# A helical minibinder against an EthD domain-containing protein

The starting design is a 66-residue minibinder whose two helices lie against an EthD domain-containing protein from Bacteroidota.

Target sequence: MKTNFILLLLVISTFVTSCQKDTSLDKKGRVKVTILYPNSDGKTFDMDYYATKHMPMVADLMGDALKGLHIDTGISGRTPNDPIPYLAIGYLYFDSLEAYQEAFAPVAEKIVTDIPNYTNTQPVIQISEIVQ

Starting binder: QKKKKKKELKKILRILFQIYYFLQDELLEYLMQGDDDDDNKKIKKQIRKYLKIIRKEIEEVSKALK

Modelled complex:
Amino acid sequence: MKTNFILLLLVISTFVTSCQKDTSLDKKGRVKVTILYPNSDGKTFDMDYYATKHMPMVADLMGDALKGLHIDTGISGRTPNDPIPYLAIGYLYFDSLEAYQEAFAPVAEKIVTDIPNYTNTQPVIQISEIVQ
Amino acid sequence: QKKKKKKELKKILRILFQIYYFLQDELLEYLMQGDDDDDNKKIKKQIRKYLKIIRKEIEEVSKALK
């Protein structure tokens, strides 16, 4: 009787532990969309608008397909006195390329047409699969 | 037949996304111009027209793949 109860508790414990979600954004195989805003003479970037208006709108439009979002502002190039190569970098995380494509395509024009409200630099976009 | 048709539809879908994103990048380039003359307005309107057509085709091919 007690032996069977102990075995049942052990099985329940392993099931509960096994059901825990991996919440890491940098999980291997996840898709990361990196949006680079190049810095050069005359280029500007409004980080306040990007962080408080544009990227929240992107998150709302992408819905549950978007698993994470990060925004970076530049500190320097390779050395402390080197100018930053990018004014800003955005990151969007998806479970797959297909999830990104299906979420982005219907809202792409709304997202793209907002870009001139915060920058005059043409973004460079790379779609990547996380390796580690 | 069914596998061959799905393979051809996936090729079409990839090409449609290439055209779609190319046109989105072109639209953005015109949107970033500071002086928006009548020619630029016509070009943007035509790009938007093509974007609508391509998006509809993406939807139809995606539906056929399901």

The binder's first helix, from Phe17 to Met32, follows a largely helical stretch of the target from Gln101 to Pro116 and reaches the loop from Thr119 to Pro123. From the second helix, Arg48 forms a salt bridge with target Glu109. Throughout, residues numbered above 66 are the target's and the rest are the binder's.

The structures and binding effects described here, however plausible, are computed rather than measured. Each mutant is compared with its parent, the best design up to that point.

## Y20F

Binder Tyr20 rests on target Ala105 and Ala108 and hydrogen-bonds to the Ala105 backbone. The Y20F form is predicted to grip the target more tightly, and becomes the parent. Phe20 keeps both alanines and adds Phe104, suggesting that nonpolar packing is worth more here than the hydroxyl's bond.

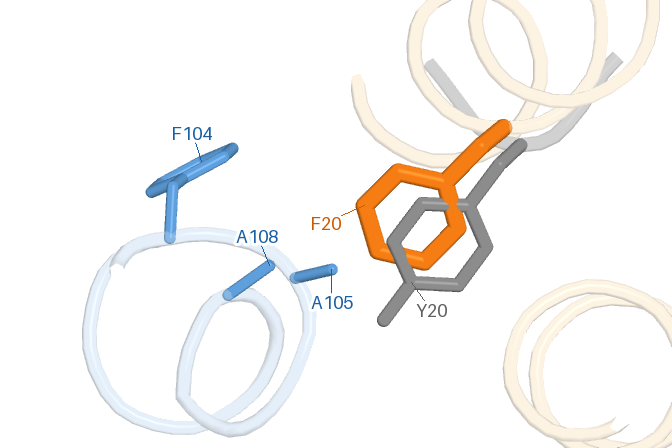
Y20F beside target Phe104, Ala105 and Ala108, with the old side chain gray, the new one orange and target residues blue. In every panel, a dashed line is a polar contact in that particular model; a bond that most other predictions lack is treated as absent in the text.

## Q24L+E60A

Gln24 lies against target Ala108 and Val112, while Glu60 has no lasting partner on the target. This mutant is flagged as probably far looser in the modelling, and the parent stays. It cannot be placed reliably on the target, so no contacts show which substitution is responsible.

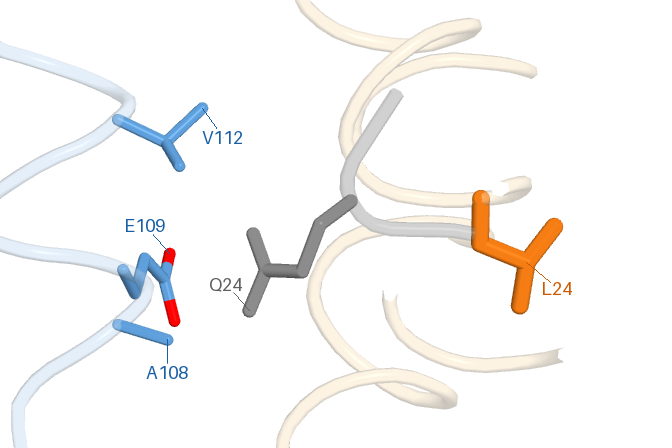
Q24L laid onto the parent's pose, with target Ala108, Glu109 and Val112.

## Q24L+M32F+R55K

Gln24, over target Ala108 and Val112, now changes along with Met32, which meets Thr119 through Gln122, and Arg55, which meets Ala105. The computed verdict is improved binding, and all three substitutions carry forward.

Leu24 adds Phe104, Phe32 trades Thr119 for Ile115 and Pro116, and Lys55 only grazes the target. Added hydrophobic contact may outweigh the loss of Phe20's contact with Phe104 and of a backbone hydrogen bond between Asp25 and Gln122. No substitution earns sole credit, but Leu24 is evidently acceptable in this company.

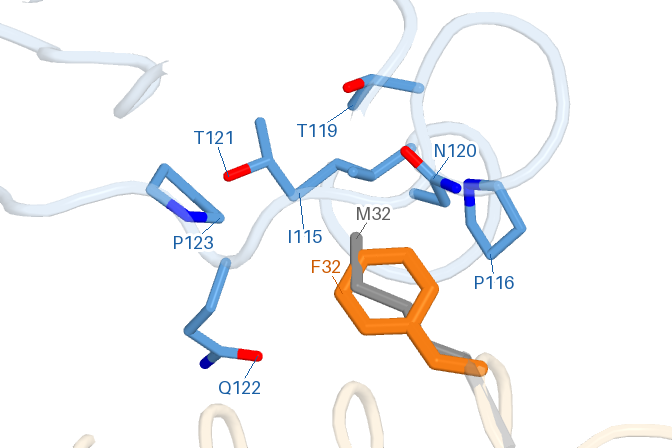
M32F with target Ile115, Pro116 and Thr119 through Pro123.

## F17S+L28P+L31A+F32Q

Phe17 touches target Gln101 and Leu31 touches Thr113, while Leu28 and Phe32 together cover Val112, Ile115, Pro116 and the following loop. This form is expected to hold the target far less tightly and is dropped. No dependable bound arrangement emerges. Proline probably disrupts the first helix while the other substitutions strip away nonpolar surface, though these effects cannot be separated.

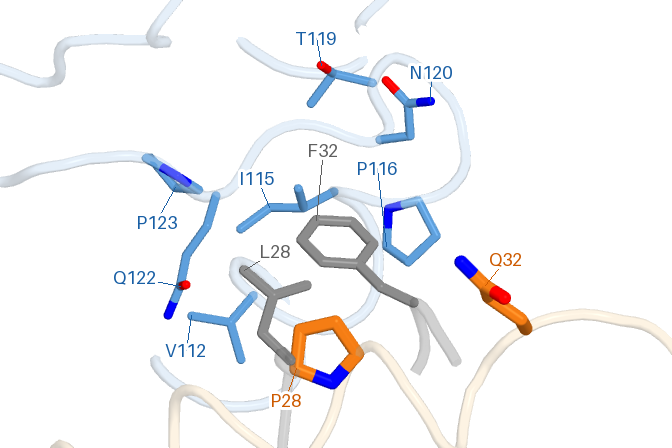
L28P and F32Q with target residues including Val112, Ile115, Pro116 and Gln122.

## L31E+E59M

Leu31 leans on target Thr113, and Glu59 makes no persistent contact. The prediction marks this pair as probably tighter than the parent, and both are kept. Glu31 merely brushes Thr113 and Pro116, as Met59 does Pro106. The benefit may be indirect, since Leu27 settles against Glu109 and Thr113, and Lys55 against Ala105.

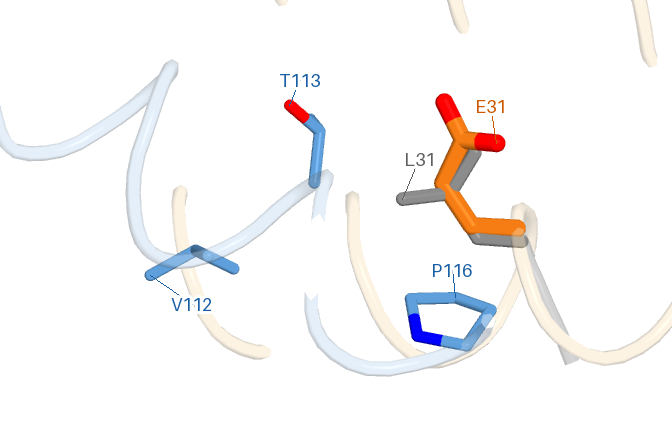
L31E with target Val112, Thr113 and Pro116.

## L13Q+F17S+Y21F

Leu13 skims target Gln101, Phe17 covers Gln101 and Ala105, and Tyr21 meets Phe104. The verdict is greatly reduced predicted binding, so the parent stands. Phe21 retains Phe104, but Gln13 and Ser17 disengage. The small or polar replacements at 13 and 17 are therefore the likelier cause.

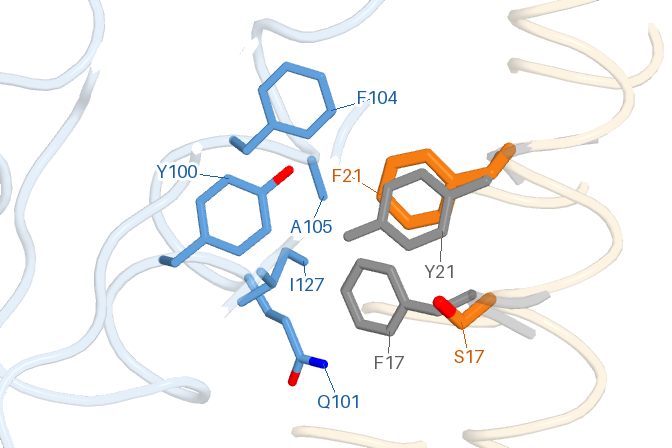
Y21F and F17S with target Tyr100, Gln101, Phe104, Ala105 and Ile127.

## L24R+L27Q

Leu24 sits among target Phe104, Ala108 and Val112, with Leu27 alongside on Glu109 and Thr113. The L24R+L27Q form is modelled as gripping far less tightly and is discarded. It finds no convincing position on the target. Burying arginine's charge in a nonpolar patch is a plausible penalty, to which Gln27 may add.

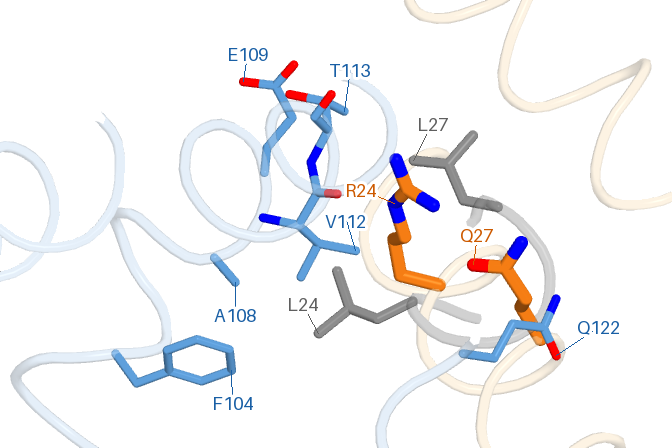
L24R and L27Q with target residues including Phe104, Ala108, Glu109, Val112 and Thr113.

## F17A+F32M

Phe17 lies on target Gln101 and Ala105, while Phe32 spans Ile115, Pro116 and Asn120 through Gln122. This mutant is flagged by prediction as probably much looser, leaving the parent in place. Ala17 scarcely reaches Gln101, and Met32 keeps the loop but loses Ile115 and Pro116. Removing both rings seems to weaken both ends of the interface at once.

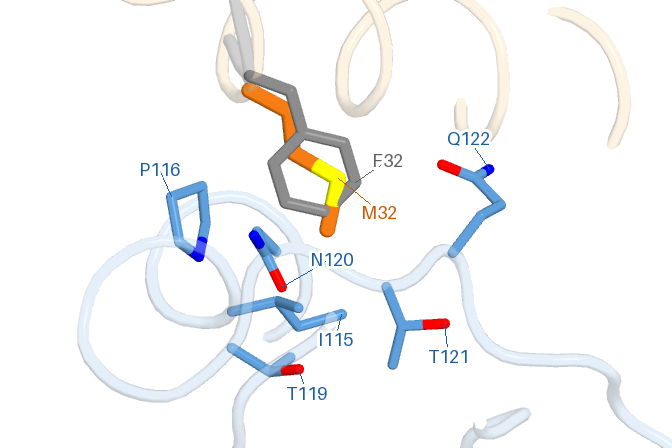
F32M with target Ile115, Pro116 and Thr119 through Gln122.

## R48K+S62L

On the second helix, Arg48 pairs with target Glu109, while Ser62 has no regular contact. The modelled verdict is improved binding, making this the parent.

Lys48 stays against Glu109 without the salt bridge, and Leu62 reaches Gln101 and Glu102. Tyr21 gains a hydrogen bond to Tyr100, though Phe17 leaves Ala105 and Leu27 leaves Glu109. Leucine can lie along the methylene groups of polar side chains, so a broader footprint may explain the pair's gain.

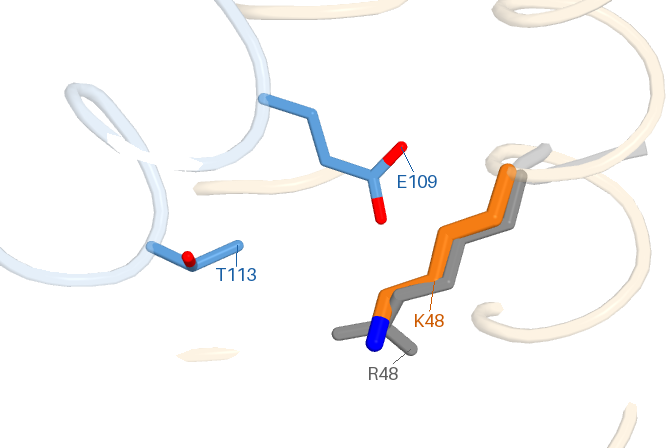
R48K with target Glu109 and Thr113.

## E8M

Glu8, early in the first helix, has no sustained contact with the target. The E8M form is predicted to grip far less tightly and is not kept. Its placement is uncertain, and the contacts do not explain the loss. Glu8 might stabilize its lysine-rich stretch of helix, but that is conjecture.

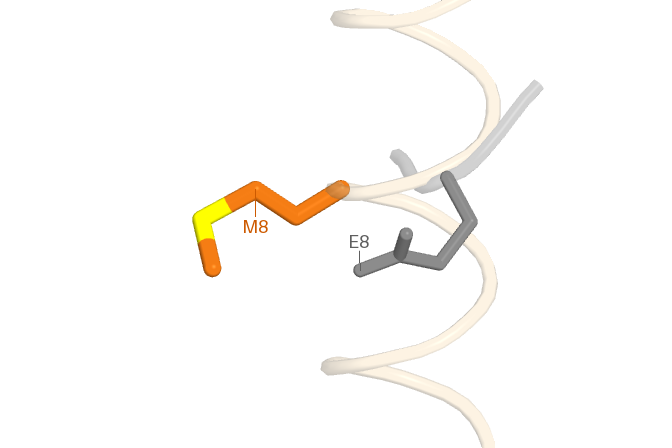
E8M laid onto the parent's pose, with no target residue close enough to be drawn.

## M59F

In the current parent, Met59 rests against target Pro106. M59F is flagged as probably looser in the computation, so methionine stays. Phe59 fails to engage the target consistently, although Phe17 regains Ala105. A flexible chain may fit this edge more easily than a rigid ring.

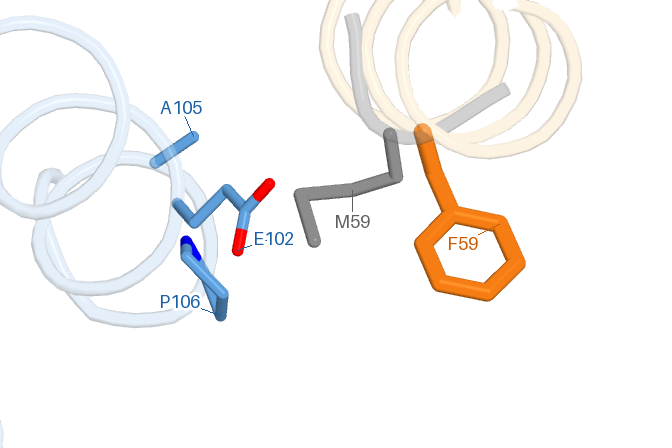
M59F with target Glu102, Ala105 and Pro106.

## F20M+L24I+F32L

Phe20 and Leu24 together cover target Phe104, Ala105, Ala108 and Val112, and Phe32 meets Ile115, Pro116, Asn120 and Thr121. The predicted verdict is sharply reduced binding, and the parent is retained.

Both Met20 and Ile24 lose Ala108, while Leu32 touches Pro116, Asn120 and Gln122. New contacts from Phe17, Leu51 and Ile58 do not compensate. Uncovering Ala108 may be the main cost, which would mean that shape matters as well as hydrophobicity.

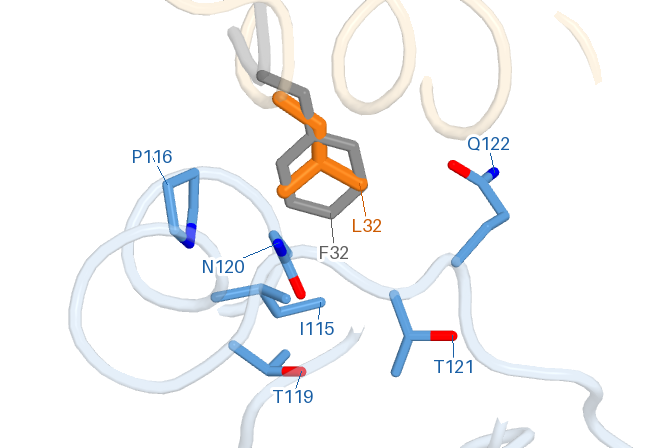
F32L with target Ile115, Pro116 and Thr119 through Gln122.

## F17W+F32M+K55A

Phe17 touches target Gln101, Phe32 bridges Ile115, Pro116 and the loop, and Lys55 lies over Ala105 and Pro106. This form is expected to grip about as tightly as the parent, which it does not replace.

Trp17 extends to Phe104 and Ala105, whereas Met32 keeps only Pro116 and Asn120, and Ala55 only Ala105. Lys52 gains a salt bridge with Glu109, Ile58 meets Ala105 and Met59 meets Glu102. Gains and losses apparently cancel.

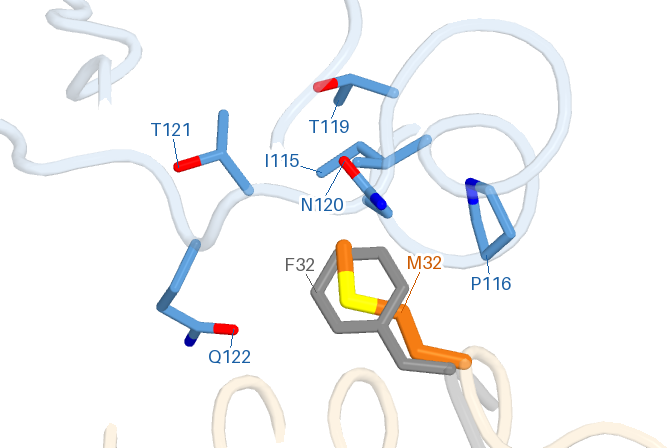
F32M beside target Ile115, Pro116 and Thr119 through Gln122.

## L13N

Leu13 makes only glancing contact with target Gln101. The prediction flags L13N as probably far looser, and leucine stays. No trustworthy complex emerges, and so light a contact hardly explains so large a loss. Asparagine is polar and a poor helix former, so it may unsettle the binder's own fold.

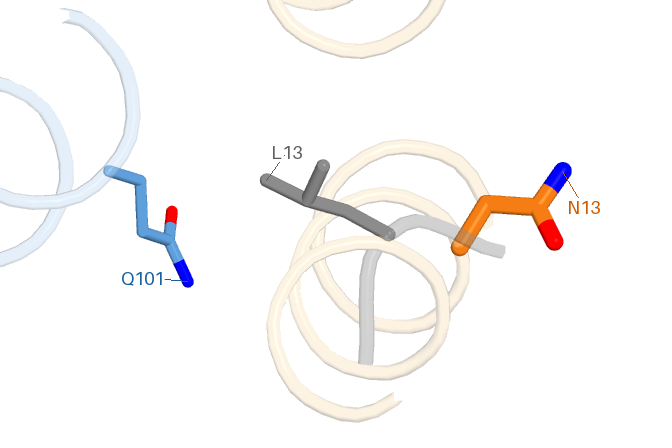
L13N laid onto the parent's pose, with target Gln101.

## F17W+Y21N+F32L+K55A

Phe17 meets target Gln101, and Tyr21 touches Phe104 while hydrogen-bonding to Tyr100. Phe32 covers Ile115, Pro116, Asn120 and Thr121, and Lys55 covers Ala105 and Pro106. The computed verdict is improved binding, and all four substitutions are adopted.

Trp17 spreads across Tyr100, Gln101 and Phe104, while Asn21 only skirts Phe104. Leu32 holds Pro116 and Asn120, and Ala55 shares Ala105 with Ile58. The salt bridge from Lys52 to Glu109 appears again, as does the backbone hydrogen bond between Asp25 and Gln122.

This mutant differs from F17W+F32M+K55A only at 21 and 32. Perhaps the smaller Asn21 makes room for tryptophan beside Tyr100, though Leu32 may also contribute.

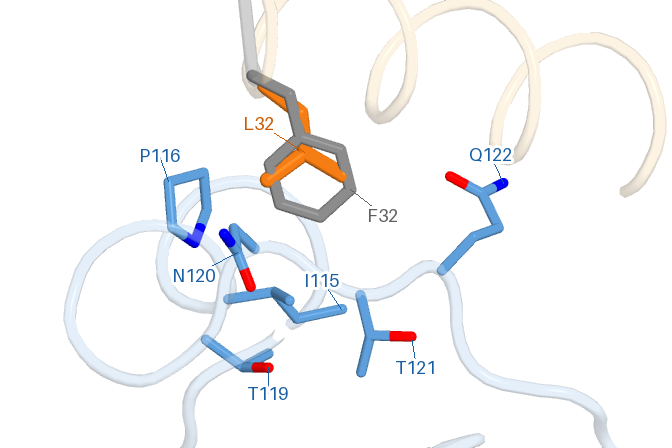
F32L beside target Ile115, Pro116 and Thr119 through Gln122.

## L13E+F20Y+K48H+L62R

Leu13 now rests on target Gln101, and Phe20 on Phe104, Ala105 and Ala108. Lys48 meets Glu109, and Leu62 lies along Glu98, Gln101 and Glu102. This form is predicted to grip far less tightly and is set aside.

Tyr20 hydrogen-bonds to the Ala105 backbone and His48 to Glu109, and Arg62 forms a salt bridge with Glu102. Despite these and some other new contacts, Glu13 disengages, Tyr20 loses Phe104, Trp17 loses Tyr100 and Phe104, and Leu28 loses Pro116. Polar bonds, which must compete with water, apparently fail to repay the lost packing.

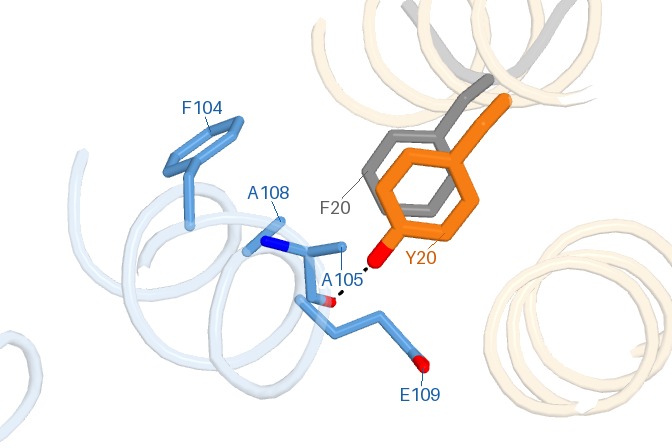
F20Y with target Phe104, Ala105, Ala108 and Glu109.

## The resulting design

The best design overall is the F17W+Y21N+F32L+K55A mutant, which is predicted to bind far better than the starting design and has a confidently modelled interface. Relative to the start, it carries F17W+Y20F+Y21N+Q24L+L31E+M32L+R48K+R55A+E59M+S62L.

Final binder: QKKKKKKELKKILRILWQIFNFLLDELLEYELQGDDDDDNKKIKKQIKKYLKIIAKEIMEVLKALK

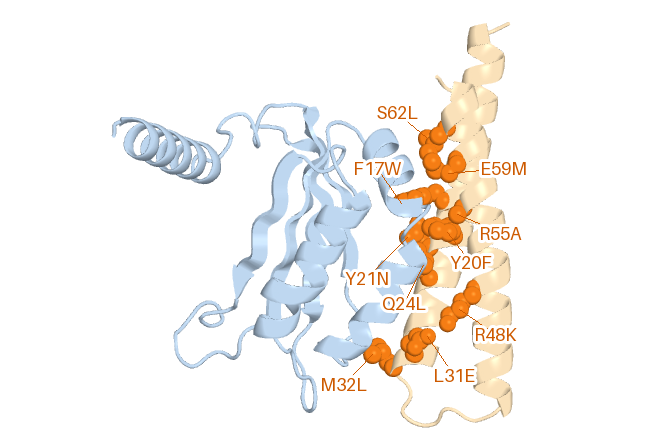
The whole final complex, with the target pale blue, the binder pale orange and side chains that differ from the start as orange spheres.

## What this target wants from a binder

The predictions favor a continuous nonpolar face on the first helix. It has a large aromatic residue at 17 against target Tyr100, Gln101 and Phe104, phenylalanine rather than tyrosine at 20 over Ala105 and Ala108, and leucines at 24, 27 and 28 along the surface from Phe104 to Pro116. Position 32 suits a hydrophobic side chain near Pro116 and Asn120, with the best choice depending on the accompanying substitutions. Position 21 can be small when tryptophan occupies 17.

On the second helix, they favor Ala55 and Ile58 against target Ala105, methionine over phenylalanine at 59, and leucine at 62. Lys52 and Lys66 flank this patch with salt bridges to Glu109 and Glu102. Most of these preferences come from combined substitutions and are less certain than the single comparisons at 20 and 59.

The predictions disfavor small residues at 17, charge at 24, proline within the first helix, and polar bonds gained at the expense of packing around target Phe104. They also favor keeping Glu8 and Leu13, whose importance their contacts alone would not reveal.